# Substitutions in a minibinder against a C_GCAxxG_C_C family protein

A lysine stands out at this site on the C_GCAxxG_C_C family protein from Eubacteriales, offering a binder both a charged tip and a long nonpolar stem.

Target sequence: MNSKAKKADENHKKGYNCAQAVACAFCDETGIDEKTMFRMMEGHGLGMGGMQGTCGAITGAVAVLGAVNSNGDLEHPVSKSDTYKLSKELVEQFQEKNGAIACKDLKGVETGKMVRSCPGCIEDAATILADILKK

Starting 90-residue minibinder: GIRRLRRLFEEIRELLEELRKKMSEDLRSALDDFVMNLKVSDDAGEGFRALFAFLLANFPGSERAKELKERVDSLSEEQKATIVEMFRQQ

Computed backbone of the complex, before any changes:
Amino acid sequence: MNSKAKKADENHKKGYNCAQAVACAFCDETGIDEKTMFRMMEGHGLGMGGMQGTCGAITGAVAVLGAVNSNGDLEHPVSKSDTYKLSKELVEQFQEKNGAIACKDLKGVETGKMVRSCPGCIEDAATILADILKK
Amino acid sequence: GIRRLRRLFEEIRELLEELRKKMSEDLRSALDDFVMNLKVSDDAGEGFRALFAFLLANFPGSERAKELKERVDSLSEEQKATIVEMFRQQ
Repeated sequence: MNSKAKKADENHKKGYNCAQAVACAFCDETGIDEKTMFRMMEGHGLGMGGMQGTCGAITGAVAVLGAVNSNGDLEHPVSKSDTYKLSKELVEQFQEKNGAIACKDLKGVETGKMVRSCPGCIEDAATILADILKK
Repeated sequence: GIRRLRRLFEEIRELLEELRKKMSEDLRSALDDFVMNLKVSDDAGEGFRALFAFLLANFPGSERAKELKERVDSLSEEQKATIVEMFRQQ
């Protein structure tokens, strides 16, 4: 387990939700302090509150991609297509590994059969994100 | 009445505590999410359905889970919402 995935796992064990766990583990990459990231990501947990939204581990990772990759130019917002490519890559790799991206599908809300646990989703998203950012 | 619903709530809570001890860390994390979903849902019936589907998929031999699911299924939506409120107040 890489150091960022290990940090994300530790965050989750402290009571962070999936999005907080992943995003806060990468705060040193973003320039955003951990308390601010923690608060921003809180609403992404539990598939954005009702399990039908995207897995919080994914949305936390995508938030980090934006913070790292965006040029932040409010007058000339031209970096979004490059950021979308990275987000798409992350989401596609997660989907290929796990077969689902929605919280309800990963947890098996319909079937009762879990596809991937929150700790597993956190590890996967953090690992994929770290690999993307290394390039 | 309310005594019957409170007793059912306590039995469900005891079942969750018992089964939690038998769960891996991954399953415990999922249980926490299903309980949170129950607490935040406006549809108590669906919240209980999802919770018991999870429990019975992972503990298909639990006769107590089957019994409690059946008792919850027999309740009105208002009675189910009352039990959900008891979960919220813990």

At the start, that lysine, target K107, meets D33 and F34 on the binder's second helix, while the third helix lies against target V109 and G112. All structures and binding effects here are computed and would need experiments to confirm them.

## Round 1: E to D at position 46, F to N at position 54

Given D46 and N54, binding is expected to be greatly diminished relative to the start. The original third-helix residues, E46 and F54, only graze target V109 and G112 respectively, yet the variant has no reliable pose. Such light contacts do not explain the loss.

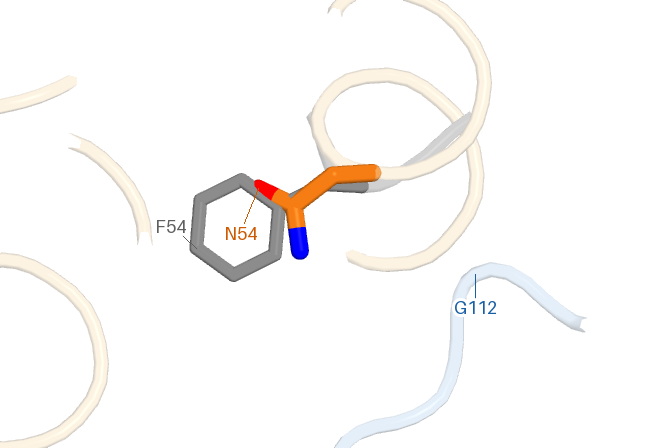
F to N at position 54 near target G112, with the old side chain gray, the new one orange and target residues blue. Only one of the repeated predictions is pictured each time, with dashes for its possible hydrogen bonds; a bond that most other predictions lack is treated as absent in the text.

## Round 2: F to N at position 34

The N34 variant is predicted to associate far less readily than the start. Binder F34 rests against target K107 and V109, and with asparagine the binder cannot be placed with confidence. A small polar amide probably cannot replace the ring on this nonpolar surface.

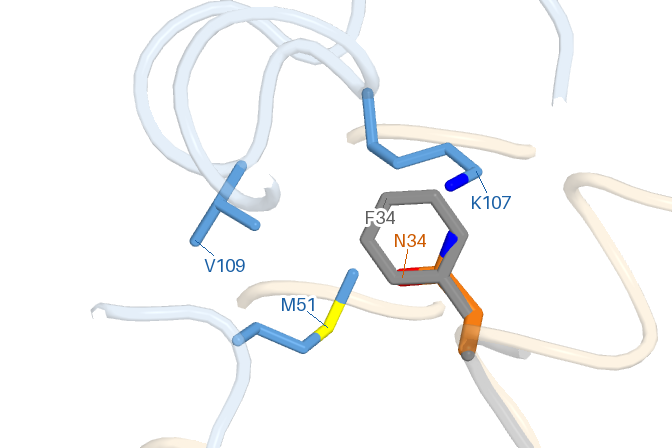
F to N at position 34, laid onto the earlier pose, with target M51, K107 and V109.

## Round 3: S to D at position 29

With D29, predicted binding improves, and the substitution is kept. Serine and aspartate both lie against target P119, so the contacts leave the gain unexplained.

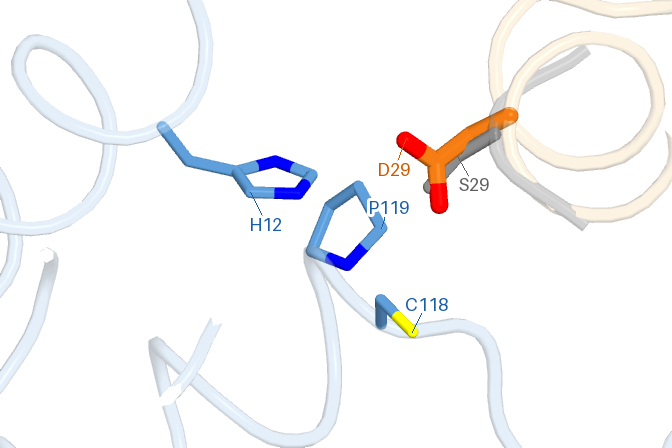
S to D at position 29, with target H12, C118 and P119.

## Round 4: E to Q at position 25, F to V at position 34

The computed outcome for Q25 with V34 is a large loss against the best design so far. Binder E25 only brushes target K13, whereas F34 covers target M51, K107 and V109. The variant has no dependable pose. Round 2 makes the missing ring the likelier cause, though neither substitution is isolated.

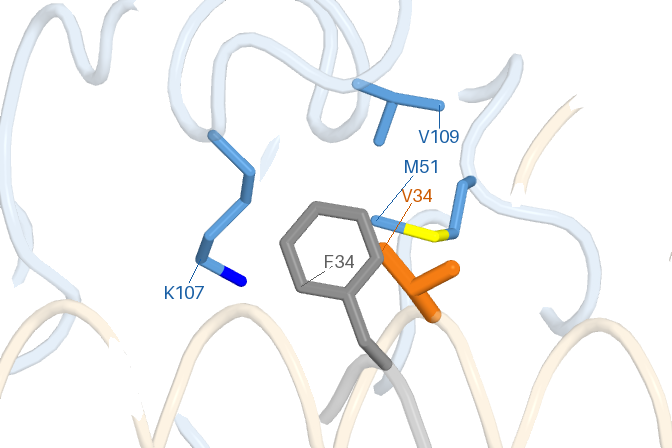
F to V at position 34, with target M51, K107 and V109.

## Round 5: A to T at position 53

Carrying T53, the modelled complex appears more stable, and this becomes the best design so far. Alanine scarcely reaches target G112, while threonine settles against target T111. Binder N58 also gains a hydrogen bond to the G112 backbone, suggesting a better-seated third helix.

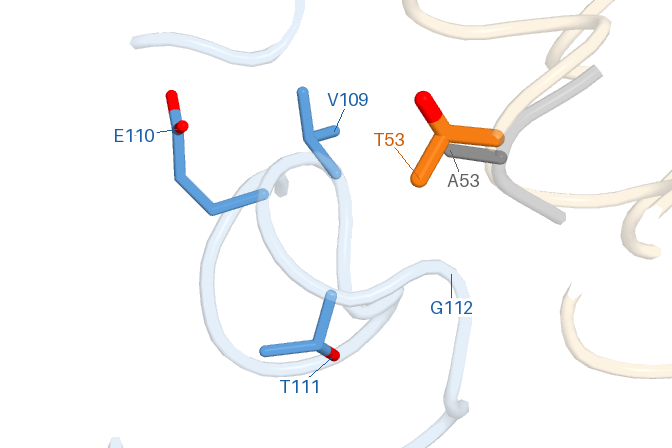
A to T at position 53, with target V109 through G112.

## Round 6: D to N at position 33, R to I at position 49

The variant with N33 and I49 is predicted to bind far less tightly than the best design so far. Binder D33 forms a salt bridge with target K107, and binder R49 hydrogen-bonds to the target's V109 backbone. Neither replacement can reproduce its predecessor's bond, and no trustworthy pose emerges. Either could be responsible.

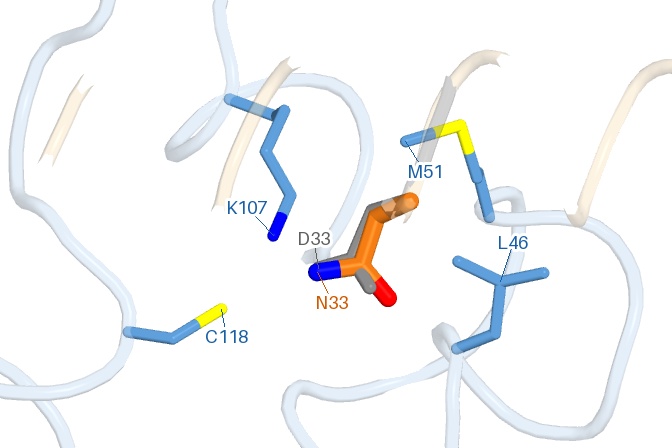
D to N at position 33, laid onto the earlier pose, with target L46, M51, K107 and C118.

## Round 7: A to N at position 30

Given N30, binding is expected to improve, and the substitution carries forward. Alanine only skims target K107 and M114. Asparagine fits against both and hydrogen-bonds to the K107 backbone, plausibly anchoring the second helix. Binder F54 also closes onto target G112.

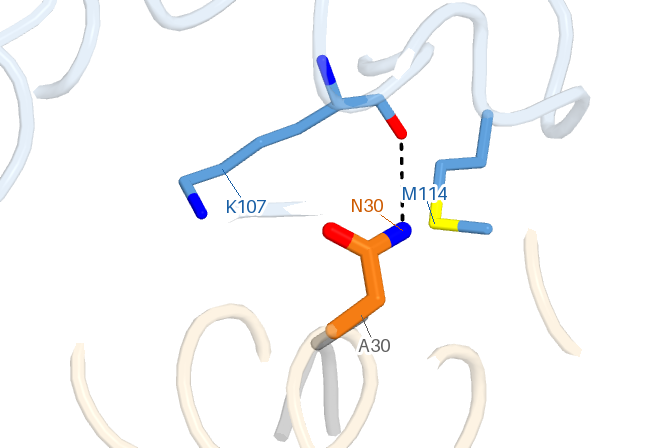
A to N at position 30, with target K107 and M114.

## Round 8: N to Y at position 37, A to I at position 50

The variant with Y37 and I50 is predicted to associate more readily, and both substitutions stay. Tyrosine extends position 37's contact from target M51 to neighbouring G50, while isoleucine presses on target V109, which alanine hardly reaches. Either may help by burying more surface.

Elsewhere, binder R49 trades its bond to the target's V109 backbone for a salt bridge with target E110. Binder T53 and F54 ease away from target T111 and G112.

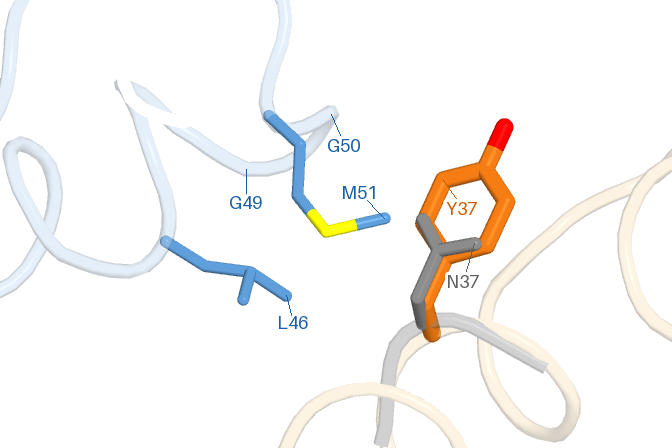
N to Y at position 37, with target L46, G49, G50 and M51.

## Round 9: N to T at position 30, N to G at position 58

With T30 and G58, predicted binding worsens sharply, and the pair is dropped. The asparagines' hydrogen bonds to the target backbone at K107 and G112 disappear. Threonine only grazes target K107 and M114, and glycine makes no lasting contact, although binder L27 now meets M114. The lost bonds probably matter, but their shares cannot be separated.

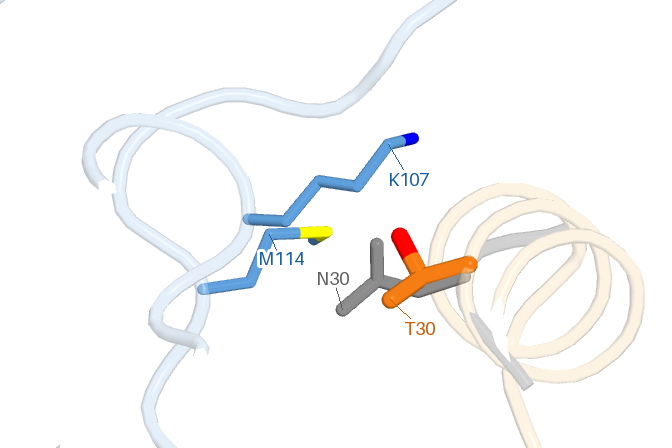
N to T at position 30, with target K107 and M114.

## Round 10: Y to K at position 37

The computed outcome for K37 is a loss against the best design so far. Lysine keeps contact with target M51 and hydrogen-bonds to the target's G50 backbone, but gives up tyrosine's packing on G50. A flat ring seems to suit this glycine-rich loop better than a flexible, charged chain.

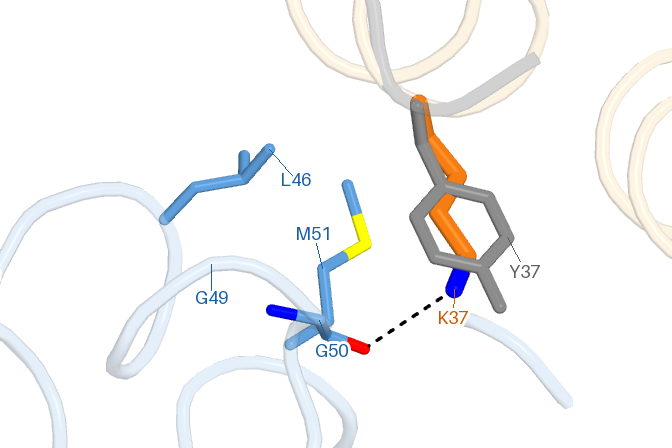
Y to K at position 37, with target L46, G49, G50 and M51.

## Round 11: D to L at position 26, Y to W at position 37

Carrying L26 and W37, the modelled complex appears much less stable than the best design so far. Leucine touches target S117 and P119 but loses aspartate's hydrogen bond to S117. Tryptophan keeps tyrosine's contacts, adding target L46 and a bond to the target's G50 backbone. Binder E46 also comes near the like charge of target E110. The lost bond, repulsion or tryptophan's bulk could each contribute.

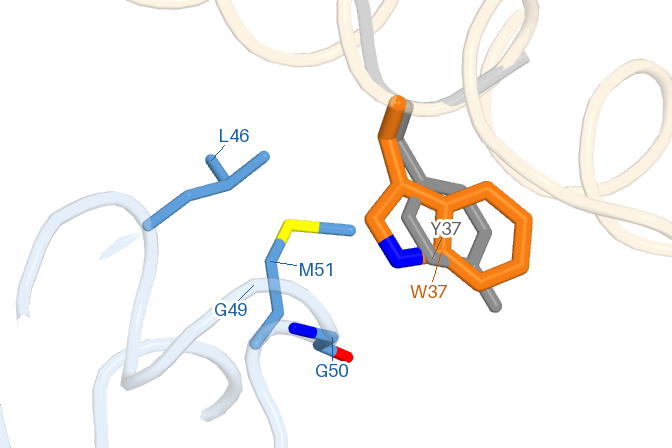
Y to W at position 37, with target L46, G49, G50 and M51.

## Round 12: E to D at position 25, A to L at position 57

The variant with D25 and L57 is predicted to bind less tightly than the best design so far. Neither acid at position 25 holds a target contact. Leucine stays against target G112 and K113, but alanine's backbone hydrogen bond to K113 is gone. New contacts from binder L27 to target M114 and binder T53 to target T111 apparently do not compensate.

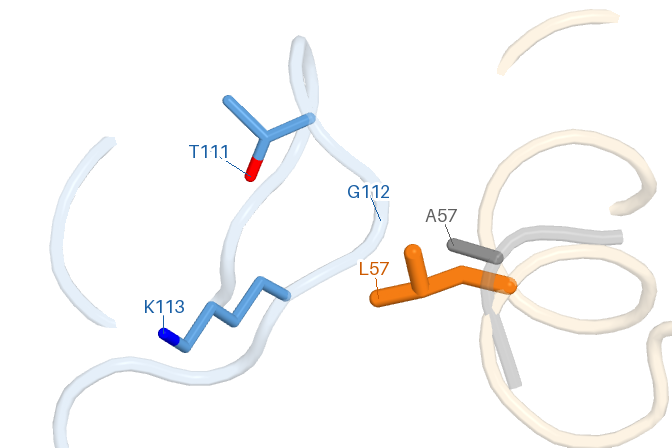
A to L at position 57, with target T111, G112 and K113.

## Round 13: N to F at position 30

Given F30, binding is expected to be diminished, so N30 stays. The ring keeps contact with target K107 and M114 and reaches S117 and C118, but cannot hydrogen-bond to the K107 backbone. Binder D26 meets M114 while losing its bond to S117, and binder E46 nears target E110. Specific polar bonds seem worth more here than broader contact.

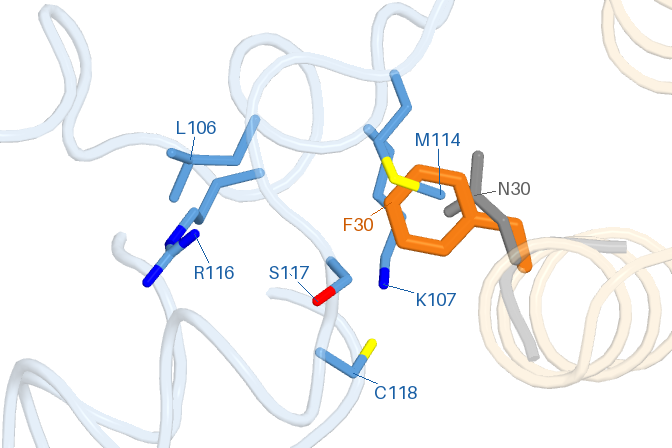
N to F at position 30, with target K107, M114, S117 and C118.

## Round 14: Y to F at position 37

The F37 variant is predicted to associate about as readily as the best design so far, which keeps Y37. Both rings lie on target G50 and M51, suggesting that the hydroxyl adds little.

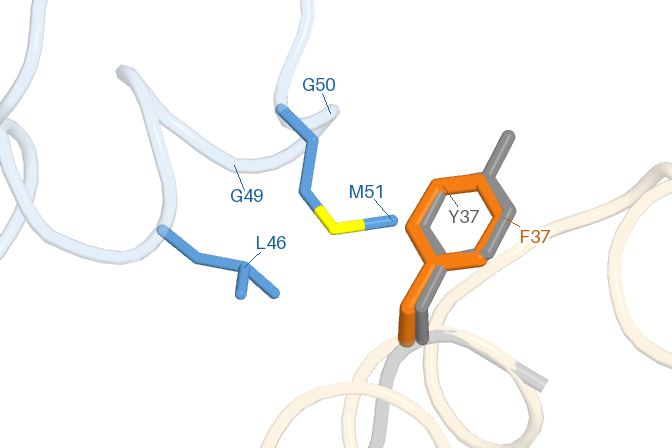
Y to F at position 37, with target L46, G49, G50 and M51.

## Round 15: A to V at position 57

With V57, predicted binding roughly holds, and A57 is retained. Valine keeps contact with target G112 and K113 but lacks the backbone hydrogen bond to K113. Losing that bond is therefore unlikely to explain round 12 by itself, leaving leucine's size or D25 as candidates.

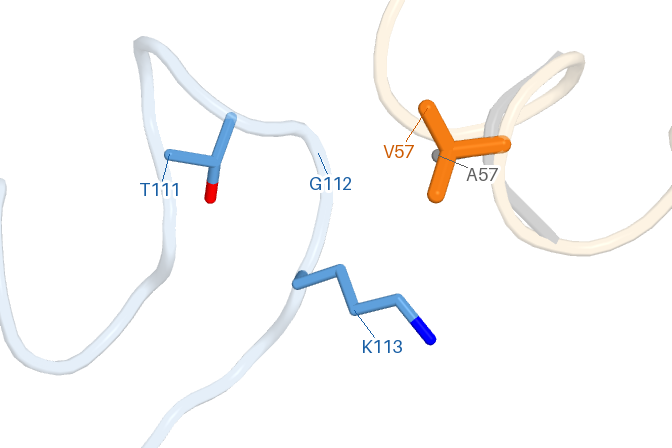
A to V at position 57, with target T111, G112 and K113.

## Round 16: F to L at position 34, F to E at position 54

The computed outcome for L34 with E54 is a large loss against the best design so far. Leucine retains target M51 but loses the ring's contact with target K107 and V109. Binder F54 only brushes target G112, and glutamate likewise just skims target K107, G112 and K113. The result fits a need for F34, although both variants replacing F54 also fare badly.

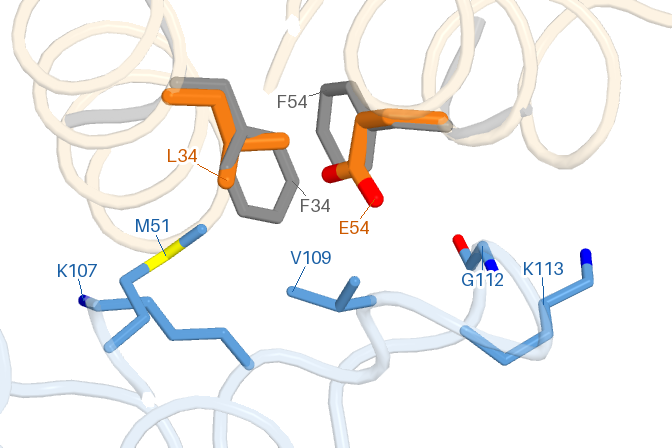
F to L at position 34 and F to E at position 54, with target M51, K107, V109, G112 and K113.

## Round 17: D to W at position 33

Carrying W33, the modelled complex appears less stable, so D33 stays. Tryptophan still touches target L46 and K107 and adds target N17 and C18, but the wider reach comes without the salt bridge to K107. Charge pairing probably outweighs added surface, consistent with round 6.

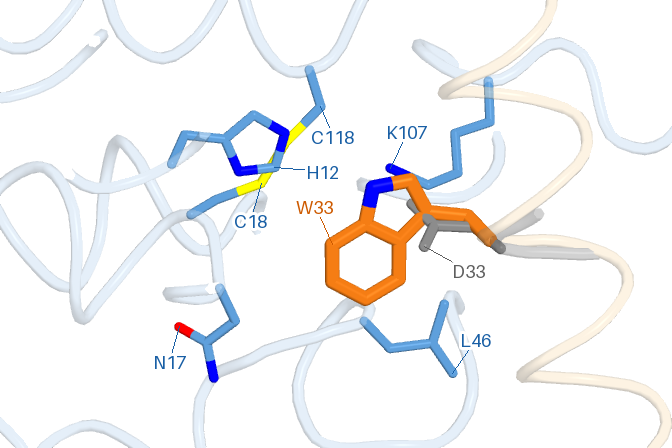
D to W at position 33, with target N17, L46, K107 and C118.

## Round 18: D to S at position 29, T to L at position 53

The variant with S29 and L53 is predicted to bind about as tightly as the best design so far, and is not kept. Position 29 stays against target P119. Leucine rests on target E110, T111 and G112, which threonine by now only grazes. That packing may offset the reversal of round 3, though the effects are not separated.

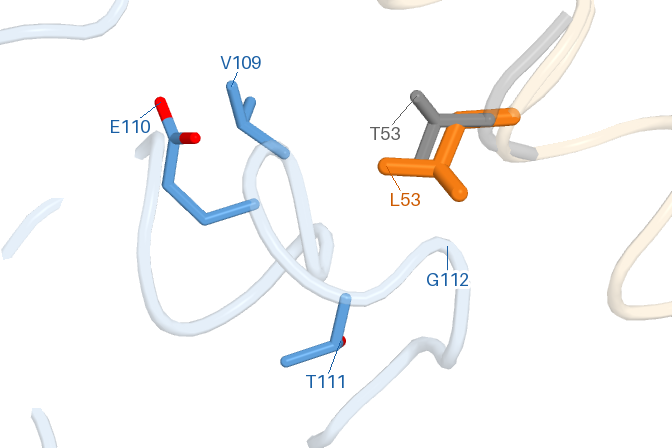
T to L at position 53, with target V109 through G112.

## Round 19: E to L at position 25

Given L25, binding is expected to be essentially unaltered, and E25 stays. Neither side chain engages the target consistently, which probably explains the tolerance.

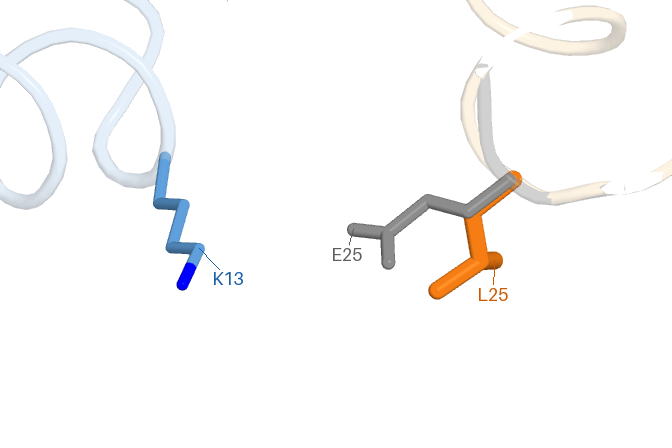
E to L at position 25, with target K13.

## The final design

The overall best is the design from round 8, predicted to bind far better than the start, with a confidently modelled interface. It carries S to D at position 29, A to N at position 30, N to Y at position 37, A to I at position 50 and A to T at position 53.

Final sequence: GIRRLRRLFEEIRELLEELRKKMSEDLRDNLDDFVMYLKVSDDAGEGFRILFTFLLANFPGSERAKELKERVDSLSEEQKATIVEMFRQQ

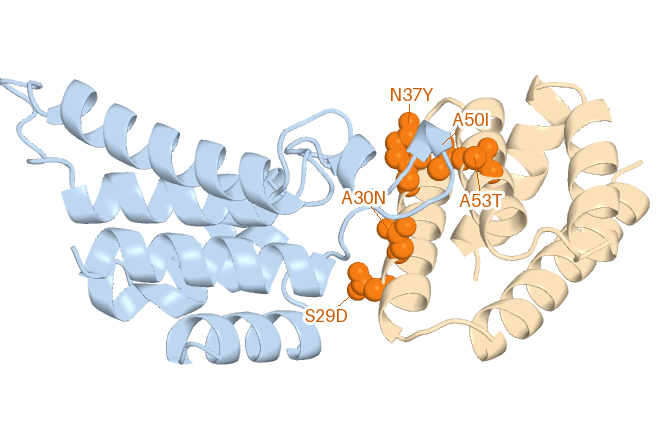
The final complex, with the target pale blue, the binder pale orange and side chains that differ from the start as orange spheres.

## What this target wants

The predictions favor a second helix that engages every part of target K107: binder D33 pairs with its charge, N30 bonds to its backbone, and F34 covers it along with target M51 and V109. Binder position 37 prefers tyrosine or phenylalanine against target G50 and M51. Aspartate is favored at position 29 beside target P119, and binder D26 probably helps by bonding to target S117.

On the third helix, the favored design sets R49 against target E110, I50 against target V109 and N58 against the target's G112 backbone, though none is tested alone. Threonine beats alanine at position 53, and alanine or valine suits position 57.

The predictions argue against removing the ring at binder position 34, placing lysine at 37, or trading the polar bonds at 30 and 33 for bulky aromatics, even ones that touch more of the target.